The starting design is a nanobody directed at a bacterial acetyltransferase.

Target sequence: MNEIKKDKDKFYIGENSANPIAEITFISTDDNKLIVNHTYVSDSLRGQGIAMKLVEKVIEYARAENKKIVPACSYVDKVMTNKDEYKDILE

Starting nanobody: QVQLVESGGGLVQAGGSLRLSCAASGFTSSIRNAYWYRQAPGKEREWVAAILKSSNTKEYADSVKGRFTISRDNAKNTVYLQMNSLKPEDTAVYYCYVTASGRYWGQGTQVTVSA

Here is the predicted structure of the unmutated complex.
Amino acid sequence: MNEIKKDKDKFYIGENSANPIAEITFISTDDNKLIVNHTYVSDSLRGQGIAMKLVEKVIEYARAENKKIVPACSYVDKVMTNKDEYKDILE
Amino acid sequence: QVQLVESGGGLVQAGGSLRLSCAASGFTSSIRNAYWYRQAPGKEREWVAAILKSSNTKEYADSVKGRFTISRDNAKNTVYLQMNSLKPEDTAVYYCYVTASGRYWGQGTQVTVSA
Repeated sequence: MNEIKKDKDKFYIGENSANPIAEITFISTDDNKLIVNHTYVSDSLRGQGIAMKLVEKVIEYARAENKKIVPACSYVDKVMTNKDEYKDILE
Repeated sequence: QVQLVESGGGLVQAGGSLRLSCAASGFTSSIRNAYWYRQAPGKEREWVAAILKSSNTKEYADSVKGRFTISRDNAKNTVYLQMNSLKPEDTAVYYCYVTASGRYWGQGTQVTVSA
């Protein structure tokens, strides 16, 4: 089961946070921003929509915490920028 | 009219320093947050640094931490990136990105670090 887990600065799939087979990482700021700076999905998980599921977890977290997302990696920038459904949580 | 004018790029030898500037003019409101990004040939654009509305809130990509410093001068509405101990892998076009009443990108300034 490819269960998405959370650590302080990421959502990830894998046995532990230090050696994930997929992850999305962020920096939480004292100004209520999440700087989302890295998205990785191993080749073994390719074709399962895992990168998008990780983005969805970050979005869910940002909305629950009333934070704004800074799309600081190319994947998150492509997915979220210029979409009406995300304008409430984009920096 | 709204403008972001980047400057300070150029050619420098490894180990050297450069200071990039991003001067904002024509804004009806002050800059809230500012960011530097870079894009090396054949690579995706990557985030480098952020300075948030508090001048004490600065964040850096791991690859530049300890070598680069972001700062701002609110009186001049200008954002800076001090780049020290430059390496050839820092070679890229550097872009300023700011938020205010909207979102604004500069056109970029080339930084080339030779071995």

Residues are numbered sequentially along each chain, not by an antibody scheme. Every structure and binding outcome here is a computer prediction, not a measurement.

The nanobody uses both its loops and its framework. Asn33 and Tyr35 in CDR1, with Thr99 and Arg103 in CDR3, gather around target Glu91. In CDR2, Leu52 meets target Thr29 and Asp31, and Glu59 meets target Ile35. Framework Trp47 and Tyr37 cover target Ala72, with Trp47 extending across the neighboring strands, while Glu44 and Arg45 reach Ser74 and Asp77 on a target helix.

Each trial alters the incumbent, the best nanobody so far, and is compared with it.

## Trial 1: Arg103Trp

Arg103 lies against target Leu90 and Glu91 and hydrogen-bonds to their backbone. What does tryptophan do here?

Result: The substitution is expected to hurt, and the variant cannot be placed reliably. A rigid indole probably cannot reproduce arginine's flexible reach and hydrogen bonding.

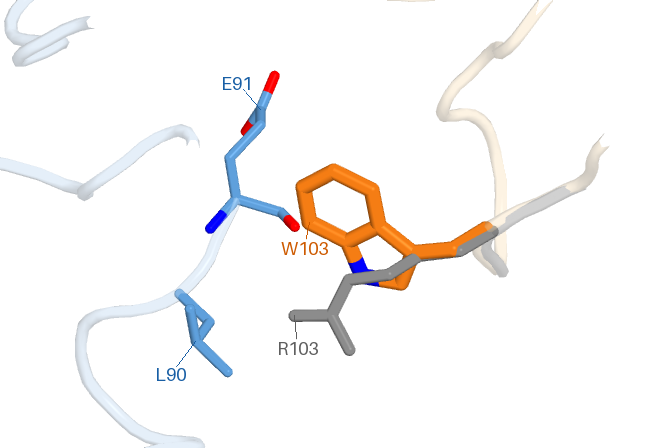
Arg103Trp, laid onto the earlier pose, near target Leu90 and Glu91, with the old side chain gray, the new one orange and target residues blue. Dashes in these pictures mark polar contacts in a single prediction; a bond that most other predictions lack is treated as absent in the text.

## Trial 2: Tyr35Gln

Tyr35 touches target Val70 and Glu91, hydrogen-bonding to the latter. How does a slimmer glutamine compare?

Result: It is expected to help, and Gln35 joins the incumbent. The amide hydrogen-bonds to the backbone of target Pro71, while Leu52 gains contact with target Val70 and Tyr97 bonds to target Asp77. Removing the ring may let the surfaces settle together differently.

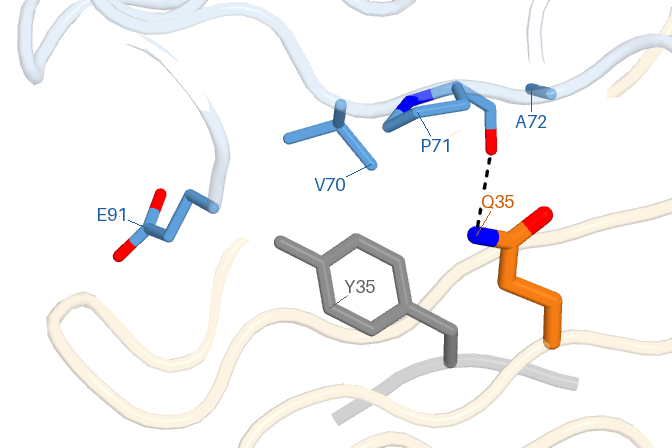
Tyr35Gln beside target Val70, Pro71, Ala72 and Glu91.

## Trial 3: Thr57Arg

Thr57 in CDR2 rests against target Thr29. What follows from a long, positive side chain here?

Result: This is expected to hurt badly, leaving no dependable binding pose. Arginine may be hard to accommodate as this incumbent sits, though the contacts do not establish why.

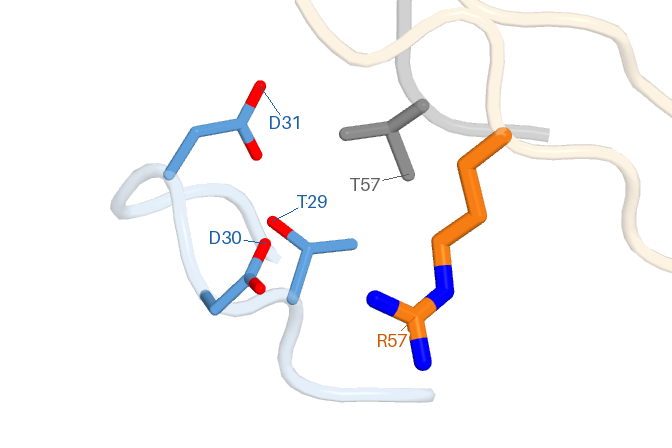
Thr57Arg near target Thr29, Asp30 and Asp31.

## Trial 4: Asn33Tyr

The nanobody's Asn33 now only grazes target Val70 and Glu91. How does an aromatic ring fare?

Result: Tyrosine is expected to hurt considerably, and no convincing complex emerges. Light contact need not mean there is spare room for a ring.

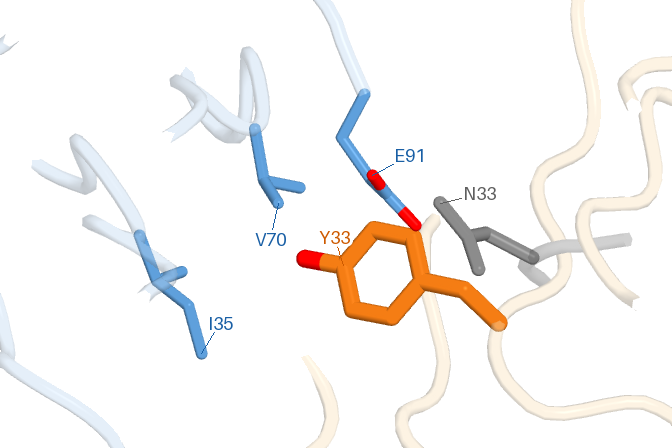
Asn33Tyr with target Ile35, Val70 and Glu91.

## Trial 5: Asn33His/Gln35Tyr

Asn33 brushes target Val70 and Glu91, and Gln35 bonds to the backbone of target Pro71. What if they become histidine and the original tyrosine?

Result: The pair is expected to hurt greatly, and the pose becomes uncertain. Reversing the earlier gain at position 35 probably contributes, but histidine's share cannot be separated.

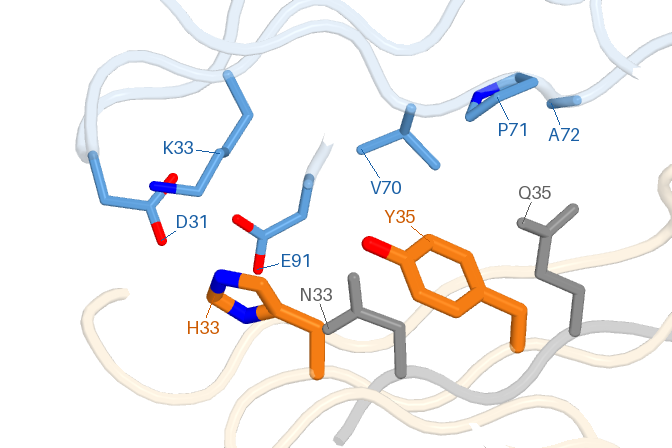
Asn33His/Gln35Tyr among target Lys33, Val70, Pro71 and Glu91.

## Trial 6: Asn33Arg

Asn33 sits at the edge of target Val70 and the acidic Glu91. What does a positive charge bring?

Result: Arginine is expected to hurt severely, with no reliable placement on the target. Every replacement tried here is larger than asparagine, suggesting that size matters more than a matching charge.

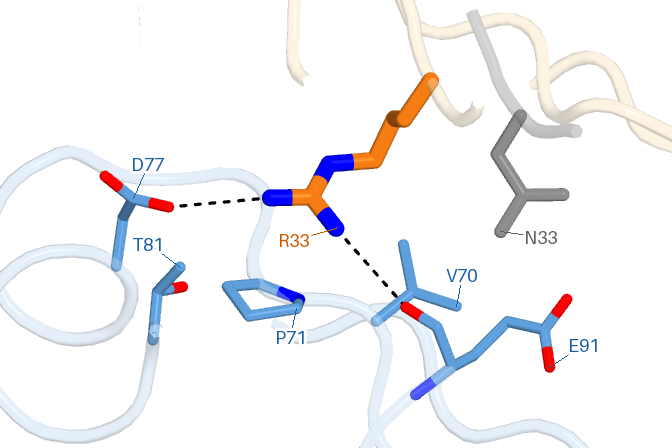
Asn33Arg with target Val70, Pro71, Asp77 and Glu91.

## Trial 7: Arg103Ala

In the incumbent, Arg103 leans on target Thr81 and bonds to the backbone of target Glu91. What happens when it is trimmed to alanine?

Result: The trim is expected to hurt a great deal, and the pose is no longer trustworthy. With both a ring and a methyl group faring worse, arginine's length and hydrogen-bond donors appear important.

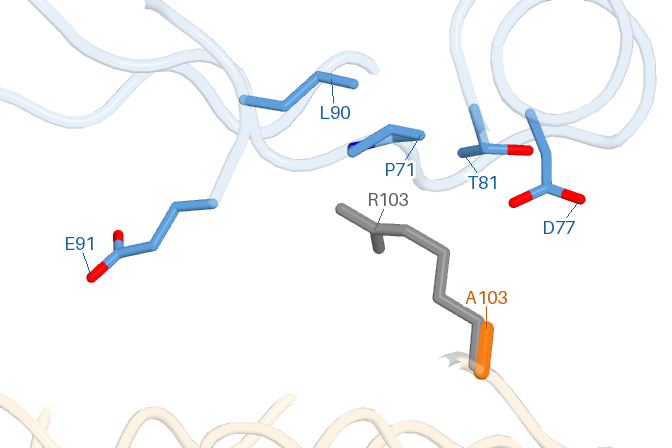
Arg103Ala, laid onto the earlier pose, near target Thr81, Leu90 and Glu91.

## Trial 8: Ala50Val

Ala50 in CDR2 has no lasting contact with the target. What difference does a branched side chain make?

Result: Valine is expected to help substantially and is carried forward. It nestles against target Ile35, probably filling a hydrophobic gap. Tyr37 trades contact with target Ala72 for a bond to the backbone of target Cys73, Tyr97 settles against target Asp77, and Leu52 leaves target Lys33.

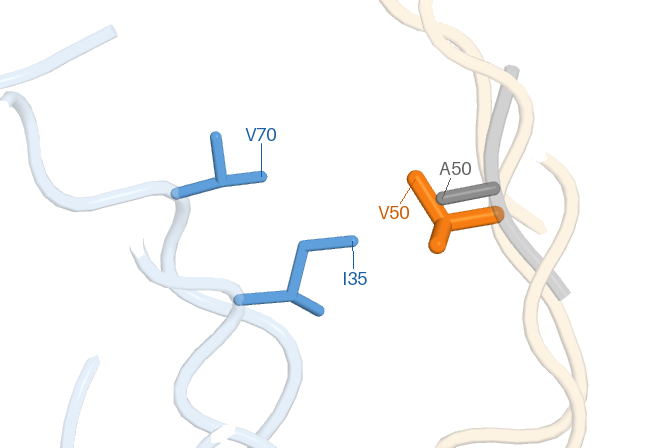
Ala50Val beside target Ile35 and Val70.

## Trial 9: Lys53Leu/Thr57Arg

Lys53 makes no steady contact, and Thr57 skims target Thr29 and Ile35. How do leucine and arginine do together?

Result: They are expected to hurt. Leu53 stays off the target, and Arg57 only brushes target Ile27, Ser28, Thr29 and Ile35. Asn33 gains a bond to the backbone of target Glu91, but Arg103 loses its own, and Ser54 releases target Lys33. That trade may be unfavorable, though neither substitution can yet be singled out.

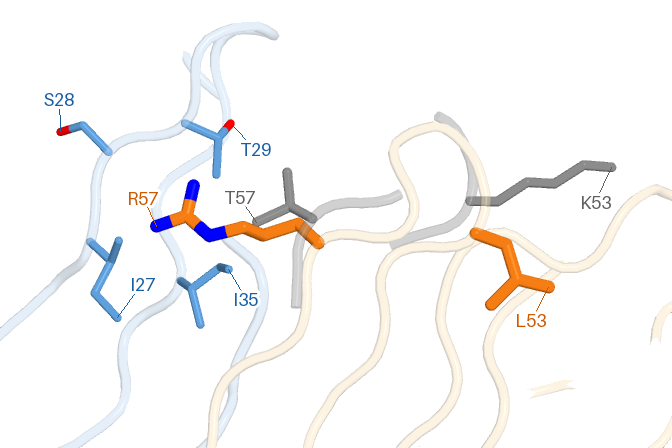
Lys53Leu/Thr57Arg near target Ile27, Ser28, Thr29 and Ile35.

## Trial 10: Leu52Val

Leu52 now lies against target Ile35 and Val70. What does a shorter hydrophobic residue do?

Result: The shortening is expected to hurt. Val52 merely grazes target Asp31 and Lys33, and Tyr37 loses its bond to target Cys73. Valine seemingly cannot reach the hydrophobic patch.

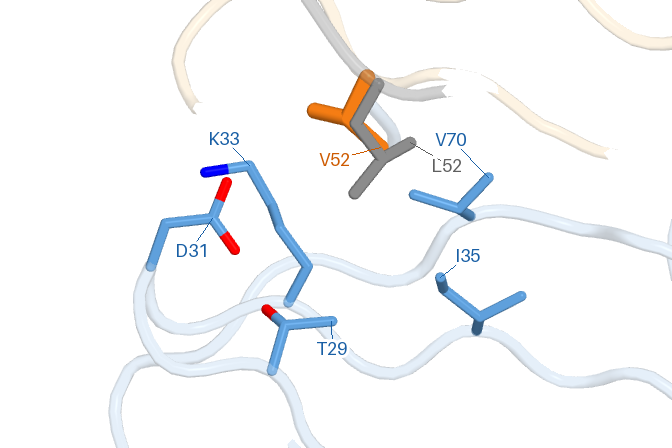
Leu52Val with target Asp31, Lys33, Ile35 and Val70.

## Trial 11: Ser55Tyr

Ser55 in CDR2 hydrogen-bonds to target Asp31. How does tyrosine's hydroxyl compare with serine's?

Result: The exchange is expected to hurt. Tyr55 finds no steady partner, Ser54 loses its bonds to target Asp31 and Lys33, and Tyr97 loses packing against target Asp77. The ring likely carries the hydroxyl too far out and unsettles the loop.

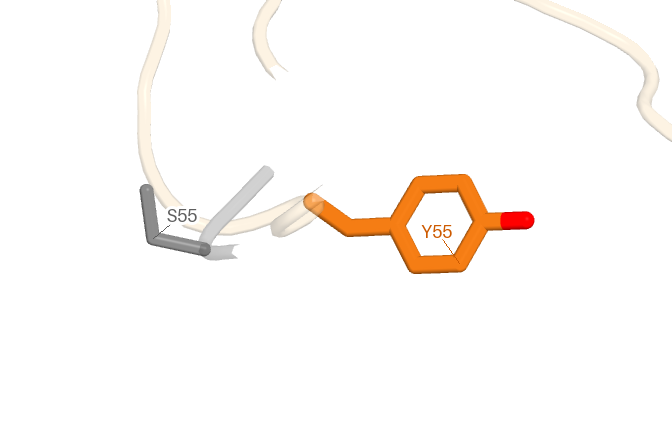
Ser55Tyr, with the old binder laid onto the new pose and no target residue close enough to draw.

## Trial 12: Lys53Leu

Lys53 has no consistent partner on the target. What does leucine do on its own?

Result: This too is expected to hurt. Leu53 makes no lasting contact, but Leu52 shifts from target Ile35 to Lys33, and the bonds from Tyr37 to target Cys73 and Ser54 to target Asp31 disappear. Arg32 and Asn33 gain contacts with target Glu91, apparently without compensating. The effect seems indirect, perhaps through loop shape or lost charge.

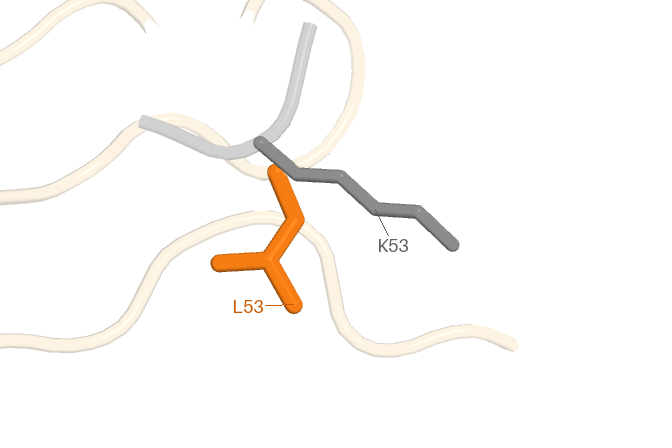
Lys53Leu, with no target residue close enough to draw.

## Trial 13: Leu52Ile/Ser55Thr

Leu52 covers target Ile35 and Val70, and Ser55 bonds to target Asp31. What comes of two conservative substitutions?

Result: Together they are expected to hurt. Thr55 keeps the bond, but Ile52 moves to target Lys33. Tyr37 and Ser54 lose hydrogen bonds, despite new contacts with target Glu91 and Thr29 elsewhere. Like valine, isoleucine branches near the backbone and misses the patch, a plausible cause that this pair does not isolate.

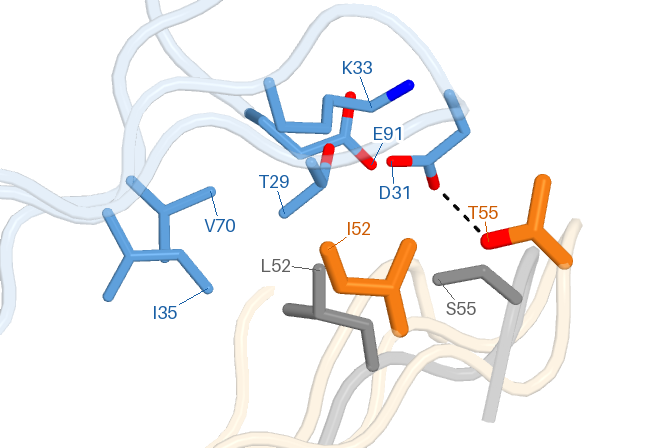
Leu52Ile/Ser55Thr among target Asp31, Lys33, Ile35 and Val70.

## Trial 14: Ser54Pro/Thr57Arg

Ser54 hydrogen-bonds to target Asp31 and Lys33, while Thr57 lightly touches target Thr29 and Ile35. What do proline and arginine do in combination?

Result: The combination is expected to help, and both enter the incumbent. Pro54 grazes target Lys33, Arg57 skims target Ile27, Ser28 and Thr29, and the backbone of Lys53 gains a bond to target Lys33. Proline may hold the loop in a useful shape, but it is never tried alone. Arginine's earlier showings suggest that its effect depends on its neighbors.

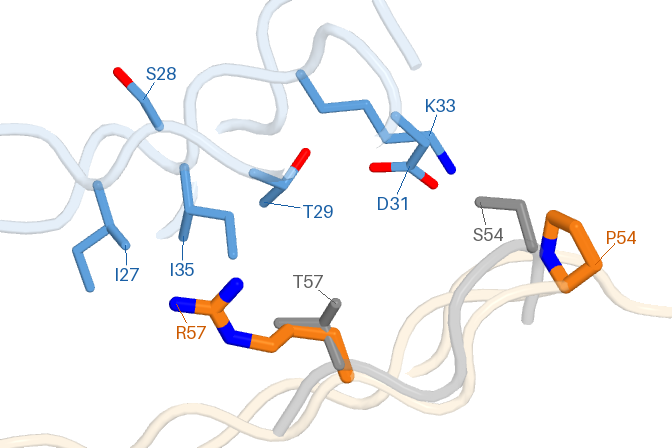
Ser54Pro/Thr57Arg near target Ile27, Ser28, Thr29 and Lys33.

## Trial 15: Tyr97Gln

Tyr97 in CDR3 presses against target Asp77 and hydrogen-bonds to it. How does glutamine serve here?

Result: It is expected to hurt heavily. Gln97 has no steady contact, probably because it lacks the ring's reach and broad surface. New contacts from Asn33 to target Lys33, Thr99 to target Glu91 and Arg103 to target Pro71 do not make up the loss.

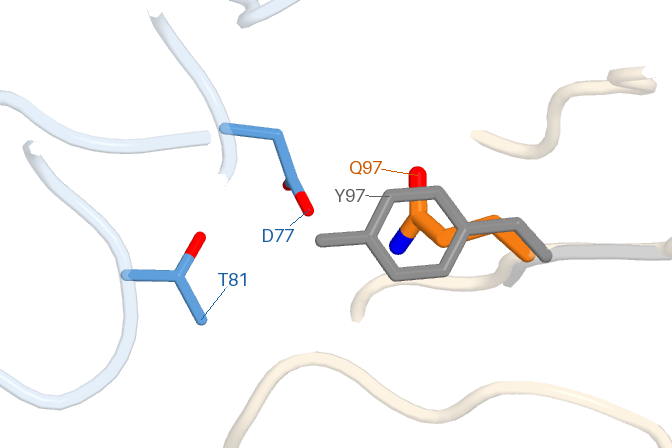
Tyr97Gln beside target Asp77 and Thr81.

## Trial 16: Glu59Ile

Glu59 lies across target Ile27 and Ile35. What happens with a hydrophobic residue facing them?

Result: Isoleucine is expected to hurt sharply, leaving no credible pose. The contacts do not explain this, though glutamate may supply packing through its unbranched stem while keeping its charge in water.

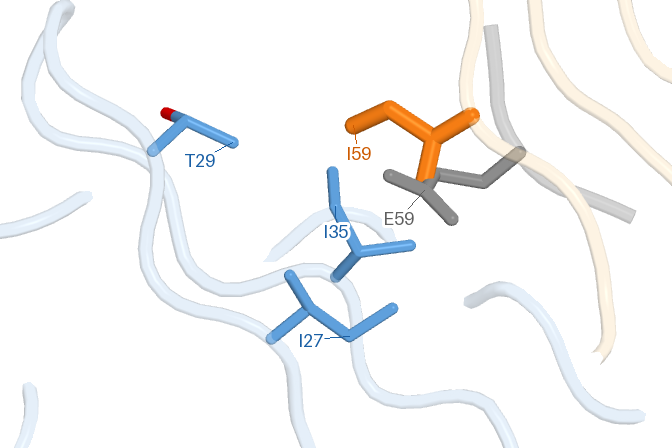
Glu59Ile near target Ile27, Thr29 and Ile35.

## What this target wants

The best design carries Tyr35Gln/Ala50Val/Ser54Pro/Thr57Arg. It has a confidently modelled interface and is predicted to bind far better than the start.

Final nanobody: QVQLVESGGGLVQAGGSLRLSCAASGFTSSIRNAQWYRQAPGKEREWVAVILKPSNRKEYADSVKGRFTISRDNAKNTVYLQMNSLKPEDTAVYYCYVTASGRYWGQGTQVTVSA

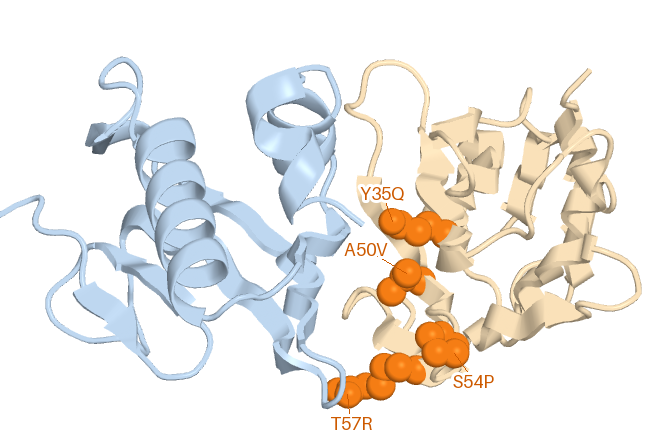
The final complex, with the target pale blue, the binder pale orange and side chains that differ from the start as orange spheres.

The predictions favor closely fitted hydrophobic cover on the target's strands, with Val50 against Ile35 and Leu52 spanning Ile35 and Val70. Glu59 adds contact with target Ile27 and Ile35. Framework Trp47, never varied, covers target Asn37 and Ala72.

Around this patch they favor polar groups of the right length. Gln35 and Tyr37 bond to the backbone of target Pro71, and the compact Asn33 bonds to target Glu91. The ring and hydroxyl of Tyr97 engage target Asp77, while Arg103 stretches between target Thr81 and the Glu91 backbone. In CDR2, lysine is preferred at 53 and serine at 55, and Pro54 and Arg57 are supported only as a pair.

On the nanobody, the predictions discourage larger residues at 33, tyrosine at 35 or 55, early-branching side chains at 52, leucine at 53 and isoleucine at 59. They also argue against giving up Tyr97 or Arg103.